Editing a Minibinder Against a MobB Domain Protein

The starting design is an 89-residue minibinder that lays its third helix across the target, a molybdopterin-guanine dinucleotide biosynthesis protein B (MobB) domain-containing protein from an unclassified Caldivirga. All structures and binding effects described here are computed, not measured.

Target sequence: MITIAFIGFRKSGKTTLIRELLHVVKGRVAVIKRIHDYGQEFDVRGKDTWVFSREGAEAVVGLAPDKTHILVNTPIELNRIINLISELAKPGYLIMEGFNEEVRDREDVIKVILPRSIGEVGELTKGIKPPFIIYCGFCGCRLDGCVNSISELINSVLSYAAING

Starting design: MKYKIRASALRAAAKGDEESRKRFIDALKRIADRIVERYDSPEEKEALAAIFKNYIYFFEESFKNGKLTAEALAEFLRRRFGVELVDDD

The predicted pose of the binder on its target:
């Protein structure tokens, strides 16, 4: 399983780049997104699953012929969620949007860093342990060693995955 | 401008003796320093330093674990460092 974390400030293009990656990578992909705000609603108001959750069920599972819906109203530790997703979906790729502090020291996570300008690269890479990739395709930073396209990004990810496997 | 490294130096480092790996890594560090010197901006220099630290990590780990061929390392080197591998003469 190749684990990739996308790191950058708001409006750096993380979600856009993840969408582009999802269109072109082959195999099974799982995505985990960091949500900072409390009280986010992730289900559809009025559905039975929403009602059960609102009435106090700590966990609600919808088993449909084509998919499984899981809602858990208690926060679960990140490594436990990674292990669960690995078992449930058996992904070749795990994509994480955010989790800067949780991944900064992990050599088993490829950090993809999206600066909005050249000045952010120093700040965003400070204290981050390799491997990482600086994606400059949105910011227009003309610096040696930046990755500027989805094709270059995939090639770099595969190179780092090959040495950590 | 392209920097040059002997193809035999990469092959020697990839075979795994500690001295050859150290010499190759030191050569990459010297090239990185020269590239950084071409920039005036402290922000650009800091960004380049981070990028090259990451590339040095790639080669160090590759030589240590031996999972990549010399050809794969040469391709990464050419693409990311802007370095030309030259035959011995």

The early turns of the binder's third helix meet the target's Ile118–Thr125 helix and Leu143–Gly145 loop. The middle crosses target Phe132 and Ile134, and the far end reaches target Ser159, Tyr160 and Ile163. Each mutant is made from the working design, the best so far, and compared with it.

The first mutant combines Asn54Tyr, Lys67Ala and Arg79Glu. Binder Asn54 hydrogen-bonds to target Tyr160 and the Phe132 backbone, while Lys67 and Arg79 only graze the target. Predicted binding goes down sharply. Tyr54 still touches Phe132 but loses the hydrogen bonds, and its ring may be too large here, though the other edits could contribute.

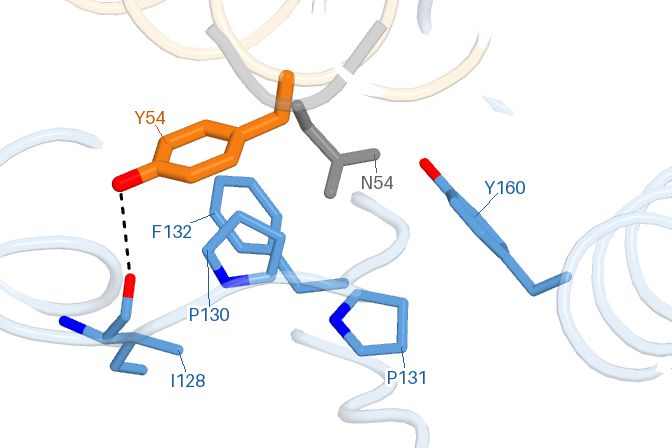
Asn54Tyr near target Phe132 and Tyr160, with the old side chain gray, the new one orange and target residues blue. The close-ups each come from a single predicted structure, whose polar contacts are dashed; a bond that most other predictions lack is treated as absent in the text.

Next come Leu48Trp and Tyr57Pro, both in the third helix. Leu48 rests on target Leu143 and Asp144, and Tyr57 lies on Pro130 and Pro131 and hydrogen-bonds to Asn164. The result is much poorer predicted binding. No reliable bound arrangement emerges. Proline may disrupt the helix, tryptophan may crowd the target loop, or both.

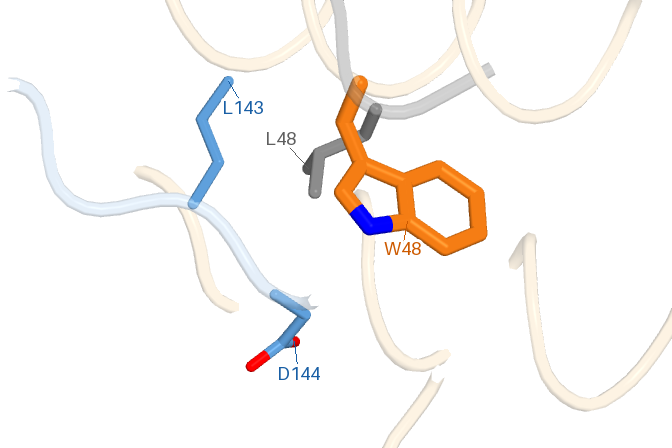
Leu48Trp beside target Leu143 and Asp144.

Leu48Val is then paired with Ala50Ile. Leu48 meets the same loop, and Ala50 touches target Thr125 and Phe132. Following these edits, the binder is predicted to bind more tightly. Ile50 additionally reaches target Val121, Val48 keeps Leu143, and binder Phe52 settles against Asp144 and Gly145. The pair probably improves the nonpolar fit, and this mutant becomes the working design.

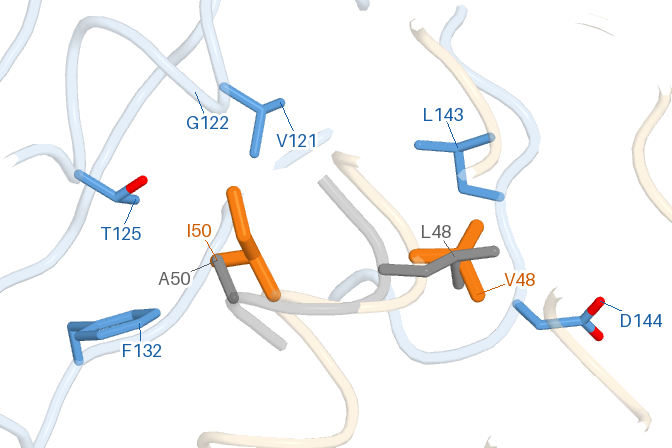
Ala50Ile and Leu48Val with target Val121, Thr125, Phe132, Leu143 and Asp144.

Another mutant carries Ile35Asp, Glu46Ser and Arg79Ala. Ile35, in the second helix, touches target Asp144, Glu46 brushes Gly122, and Arg79 lies against Asn155. Computed binding moves neither up nor down appreciably. Ser46 and Ala79 make no lasting contact, and Asp35 puts a negative charge beside Asp144. These positions appear tolerant, but the edits are not kept.

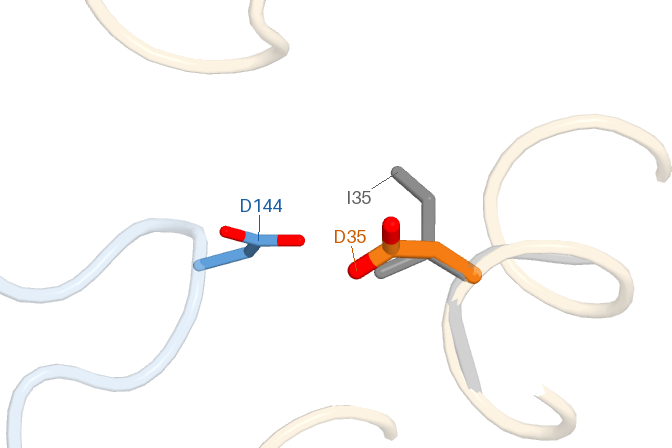
Ile35Asp beside target Asp144.

Tyr39Trp, Asn54Gly and Asn65Phe are made together. The loop residue Tyr39 covers target Leu143 and hydrogen-bonds to Asp144, Asn54 bonds to Phe132 and Tyr160, and Asn65 bonds to the Ile163 backbone. With these edits, the modelled association seems to improve. Trp39 retains a hydrogen bond to Asp144, Gly54 bonds to Tyr160 through its backbone, and Phe65 lies over Ile163 and Asn164. Glycine may allow a closer approach while phenylalanine covers nonpolar surface. All three edits join the working design.

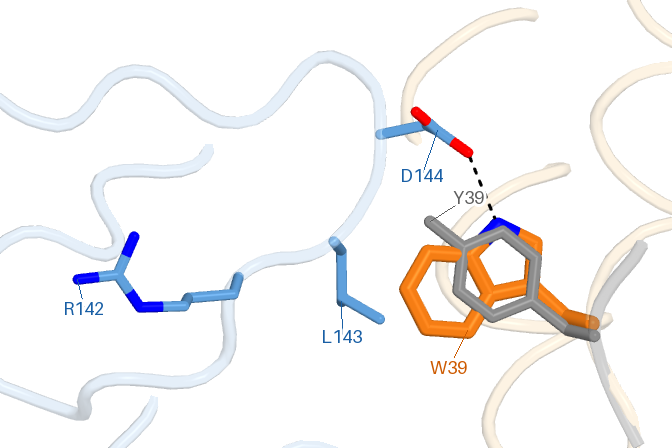
Tyr39Trp with target Arg142, Leu143 and Asp144.

The next mutant has Glu43Asp, Ile51Ala and Phe52Ser. Glu43 touches target Ile118 and Gly119, Ile51 spans Ile134, Leu143 and Gly145, and Phe52 covers Asp144 and Gly145. Predicted binding goes down. Asp43 keeps only Gly119, Ala51 keeps only Gly145, and Ser52 loses contact, so reduced packing is the likely cause.

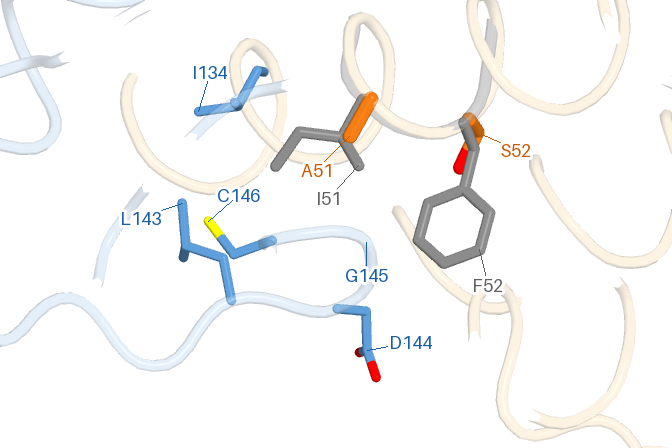
Ile51Ala and Phe52Ser with target Ile134 and the Leu143–Cys146 segment.

Phe52Ser is also combined with Ile35Leu, replacing side chains that both touch target Asp144. The result is poorer predicted binding. Leu35 preserves its contact and Ser52 does not, which suggests that the missing ring matters more.

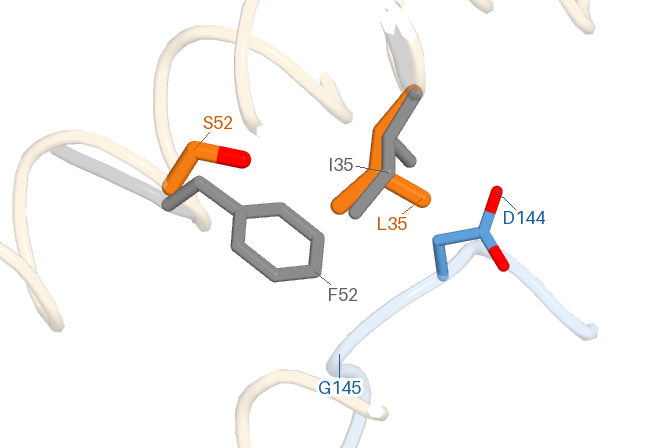
Ile35Leu and Phe52Ser beside target Asp144 and Gly145.

Pro42Glu and Lys53Glu alter third-helix residues that make no lasting contact with the target. Following these edits, the binder is expected to bind about as tightly as the working design. Neither glutamate engages the target, which probably explains why the added negative charge matters little.

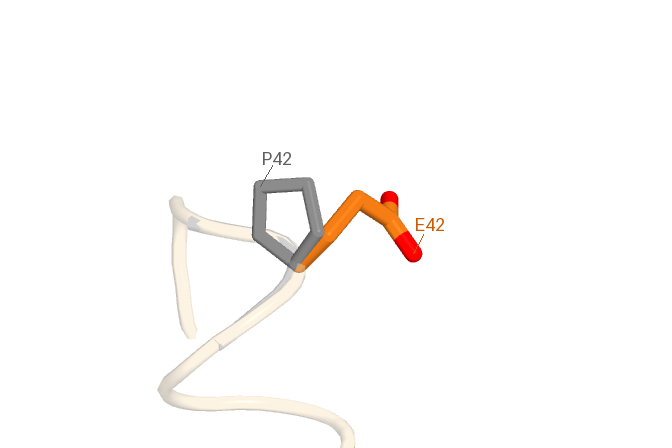
Pro42Glu, with no target residue close enough to be drawn.

Ser8Arg, Ile35Leu and Ile51Ala follow. Ser8 lies off the interface in the first helix, Ile35 touches target Asp144, and Ile51 reaches Ile134, Leu143 and Gly145. The direction of computed binding is downward. Arg8 finds no partner, Leu35 only skims Asp144, and Ala51 gives up Ile134 and Leu143. That lost hydrophobic contact is a plausible cause, though it is not isolated.

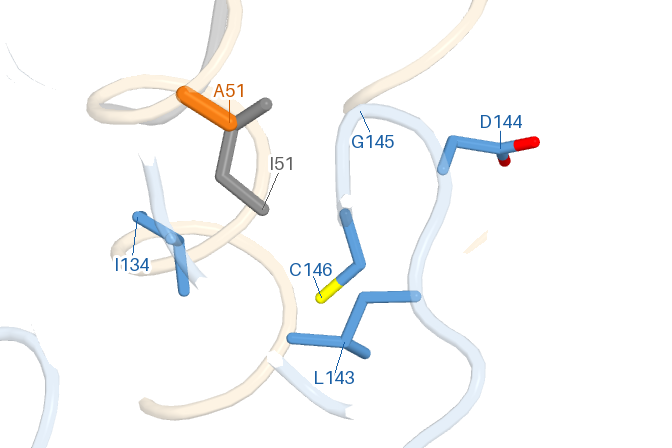
Ile51Ala with target Ile134, Leu143 and Gly145.

Trp39Tyr restores the original loop residue, alongside Ala72Phe in the fourth helix. Trp39 sits on target Leu143 and Asp144, while Ala72 has no steady partner. With these edits, the modelled association seems to hold. Tyr39 packs and hydrogen-bonds at the same site, suggesting that either ring serves. Phe72 reaches target Ser159 without evident benefit, and the working design stays.

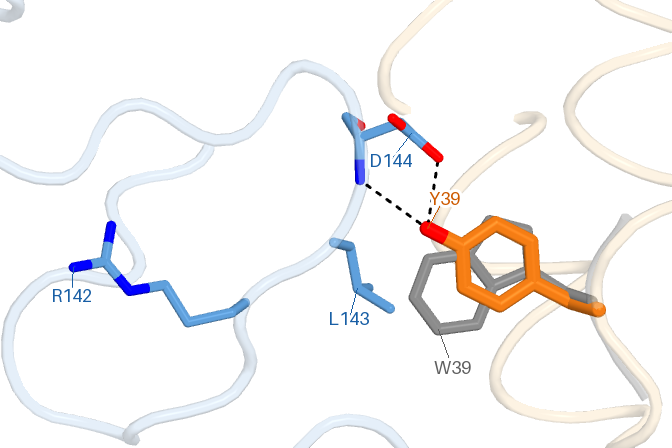
Trp39Tyr with target Arg142, Leu143 and Asp144.

Ile35Leu, at the contact with target Asp144, is now paired with Lys53Glu, off the interface. Predicted binding stays roughly put. Leu35 still touches Asp144, and Glu53 remains free. This apparent tolerance of leucine strengthens the case that Phe52Ser was responsible when it accompanied Ile35Leu.

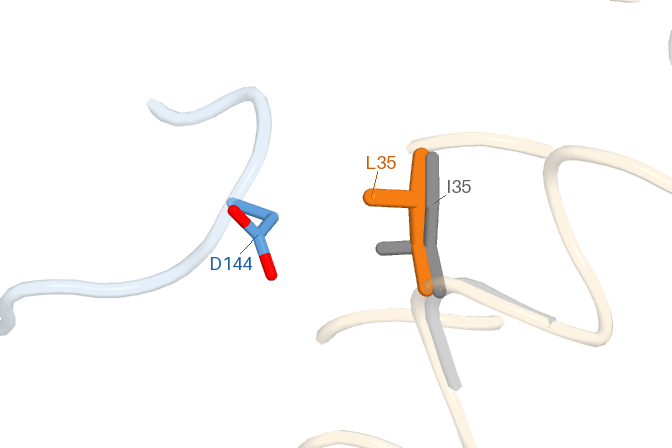
Ile35Leu beside target Asp144.

Phe58Asp, Phe65Leu and Arg79Lys lie along the target's last helix. Phe58 packs against Ser159, Tyr160 and Ile163, Phe65 covers Ile163 and Asn164, and Arg79 grazes Asn155. The result is far poorer predicted binding. Asp58 hydrogen-bonds to Tyr160 but leaves Ser159 and Ile163, neither Leu65 nor Lys79 holds a contact, and Gly54 loses its hydrogen bond. A charged group is probably a poor substitute for aromatic cover on this largely nonpolar patch.

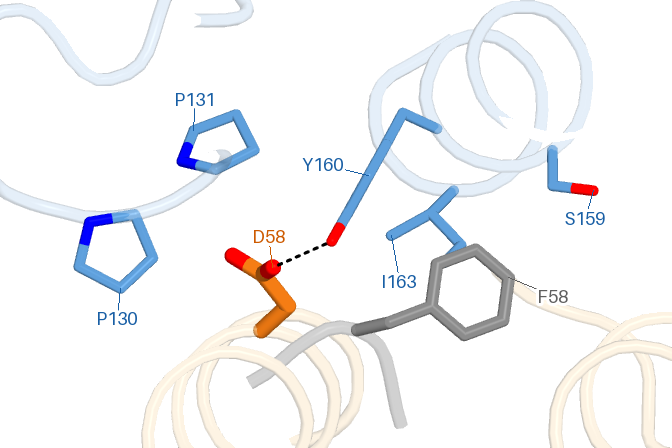
Phe58Asp with target Pro131, Ser159, Tyr160 and Ile163.

Another mutant combines Ile50Trp, Tyr57Val and Leu68Val. Ile50 contacts target Val121, Thr125 and Phe132, Tyr57 contacts Pro130, Pro131 and Tyr160, and Leu68 contacts Ala162 and Ile163. Following these edits, the binder is predicted to bind much less tightly. Trp50 lies against Gly122 and Lys126 instead, apparently too large for the isoleucine's site. Val57 keeps only Pro130 and Val68 scarcely reaches Ile163, so the loss may be shared.

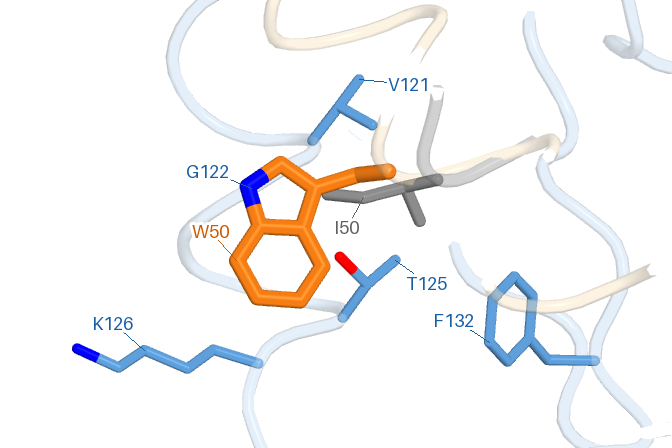
Ile50Trp with target Val121, Gly122, Thr125, Lys126 and Phe132.

Glu44Phe and Gly54Phe add rings to the third helix. Glu44 touches target Ile118, and the Gly54 backbone bonds to Tyr160. Computed binding heads steeply downward. Phe44 keeps Ile118. Phe54 touches Pro130 through Phe132 and Tyr160, but the hydrogen bond disappears, and binder Glu61 and Phe65 leave target Ile163. As with tyrosine earlier, a ring at position 54 may prop the helix away from the target.

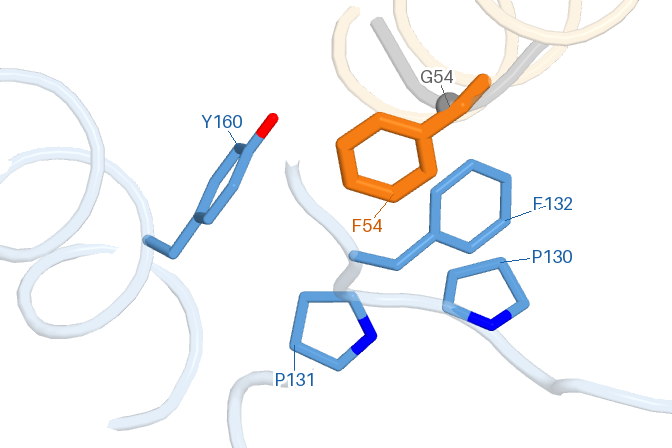
Gly54Phe with target Pro130, Pro131, Phe132 and Tyr160.

Phe52Met and Tyr57His replace the rings that lie on target Asp144 and Gly145 and on Pro130, Pro131 and Tyr160, respectively. With these edits, the modelled association seems to deteriorate. Met52 retains only Asp144, His57 retains only Pro130, and the Gly54 hydrogen bond is lost. Both sites appear to prefer a broad aromatic face, although their effects cannot be separated.

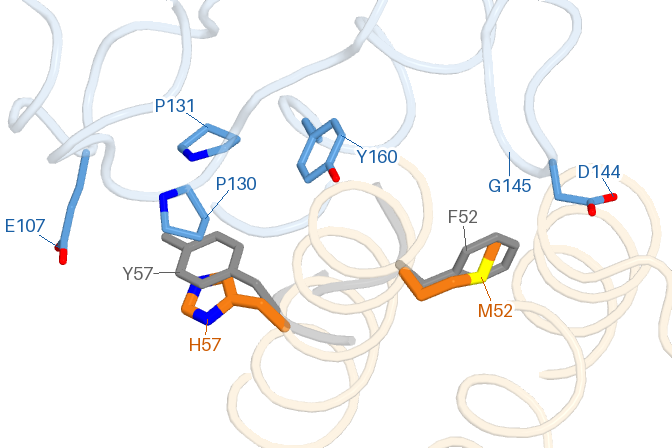
Tyr57His and Phe52Met with target Pro130, Pro131, Asp144, Gly145 and Tyr160.

Arg38Ser comes with Ala70Pro. Arg38 forms a salt bridge with target Asp144, and Ala70, in the fourth helix, makes no regular contact. Predicted binding stays about the same. Ser38 hardly reaches Asp144, and Pro70 remains off the interface. The salt bridge seems dispensable, perhaps because binder Trp39 also hydrogen-bonds to that aspartate.

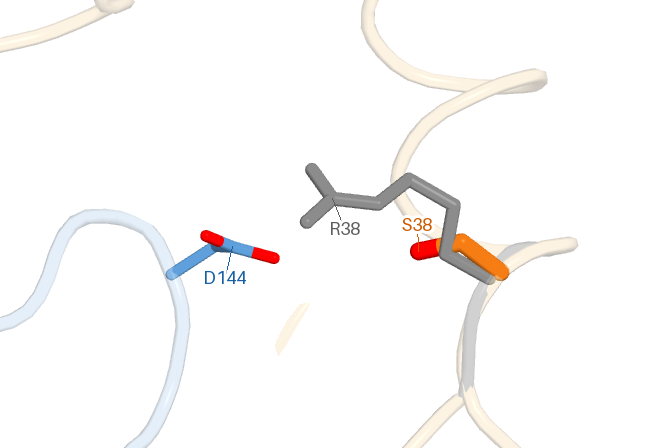
Arg38Ser beside target Asp144.

Trp39Tyr, Ile51Ala and Ala70Val are then combined. Trp39 meets target Leu143 and Asp144, Ile51 meets Ile134, Leu143 and Gly145, and Ala70 is free. The result is essentially unaffected predicted binding. Tyr39 adds a hydrogen bond to the Asp144 backbone, Val70 stays free, and Ala51 again keeps only Gly145. The contacts do not clearly explain why alanine is tolerated here, so the case for Ile51 is uncertain.

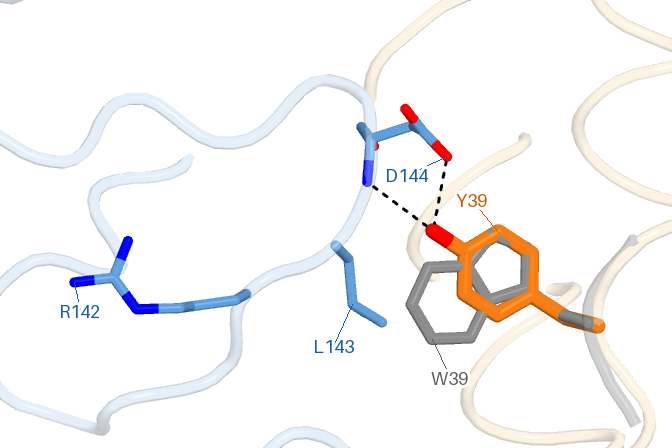
Trp39Tyr with target Arg142, Leu143 and Asp144.

Trp39Asn is paired with Ala47Tyr. Trp39 covers target Leu143 and Asp144, and Ala47 sits against Val121. Following these edits, the binder is predicted to bind far less tightly. Asn39 hydrogen-bonds to Asp144 but loses the packing. Tyr47 spreads over Ile118, Val121 and Gly122, while binder Ile50 leaves Val121 and Phe132 and Gly54 loses its hydrogen bond. Crowding at 47 and the missing ring at 39 may both contribute.

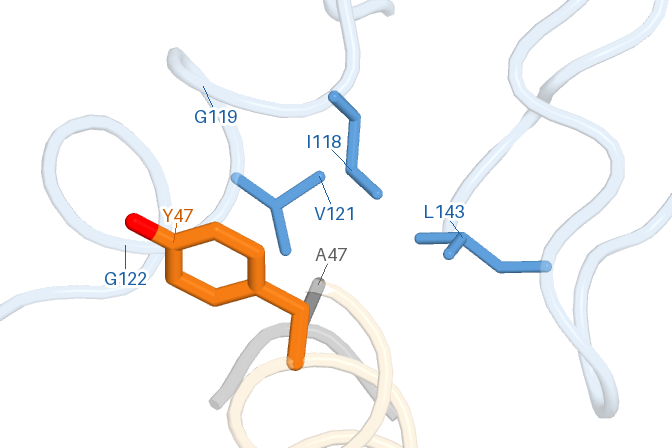
Ala47Tyr with target Ile118, Val121, Gly122 and Leu143.

The best design overall carries Tyr39Trp, Leu48Val, Ala50Ile, Asn54Gly and Asn65Phe. It is predicted to bind far better than the starting design, and its interface is modelled with confidence.

Final design: MKYKIRASALRAAAKGDEESRKRFIDALKRIADRIVERWDSPEEKEAVAIIFKGYIYFFEESFKFGKLTAEALAEFLRRRFGVELVDDD

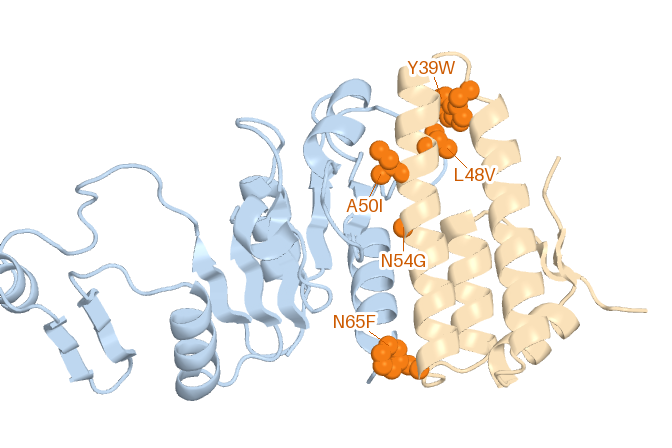
The final complex, with the target pale blue, the binder pale orange and side chains that differ from the start as orange spheres.

For this target, the predictions favor a closely seated helix flanked by aromatic side chains, although most edits were evaluated in groups. The target's Leu143–Gly145 loop suits tryptophan or tyrosine at binder position 39, valine at 48, phenylalanine at 52 and, less certainly, isoleucine at 51. Target Val121, Thr125 and Phe132 suit a medium hydrophobic residue such as isoleucine at 50, with alanine nearby at 47. Near target Pro130, Pro131, Tyr160 and Ile163, the favored combination is glycine at 54, tyrosine at 57 and phenylalanine at 58 and 65.

Binder positions 35, 38, 42, 46, 53, 70, 72 and 79 appear more permissive. The predictions argue against bulky rings at 47, 48, 50 and 54, against proline at 57 or a negative charge at 58, and against giving up the large aromatic side chains that cover the target.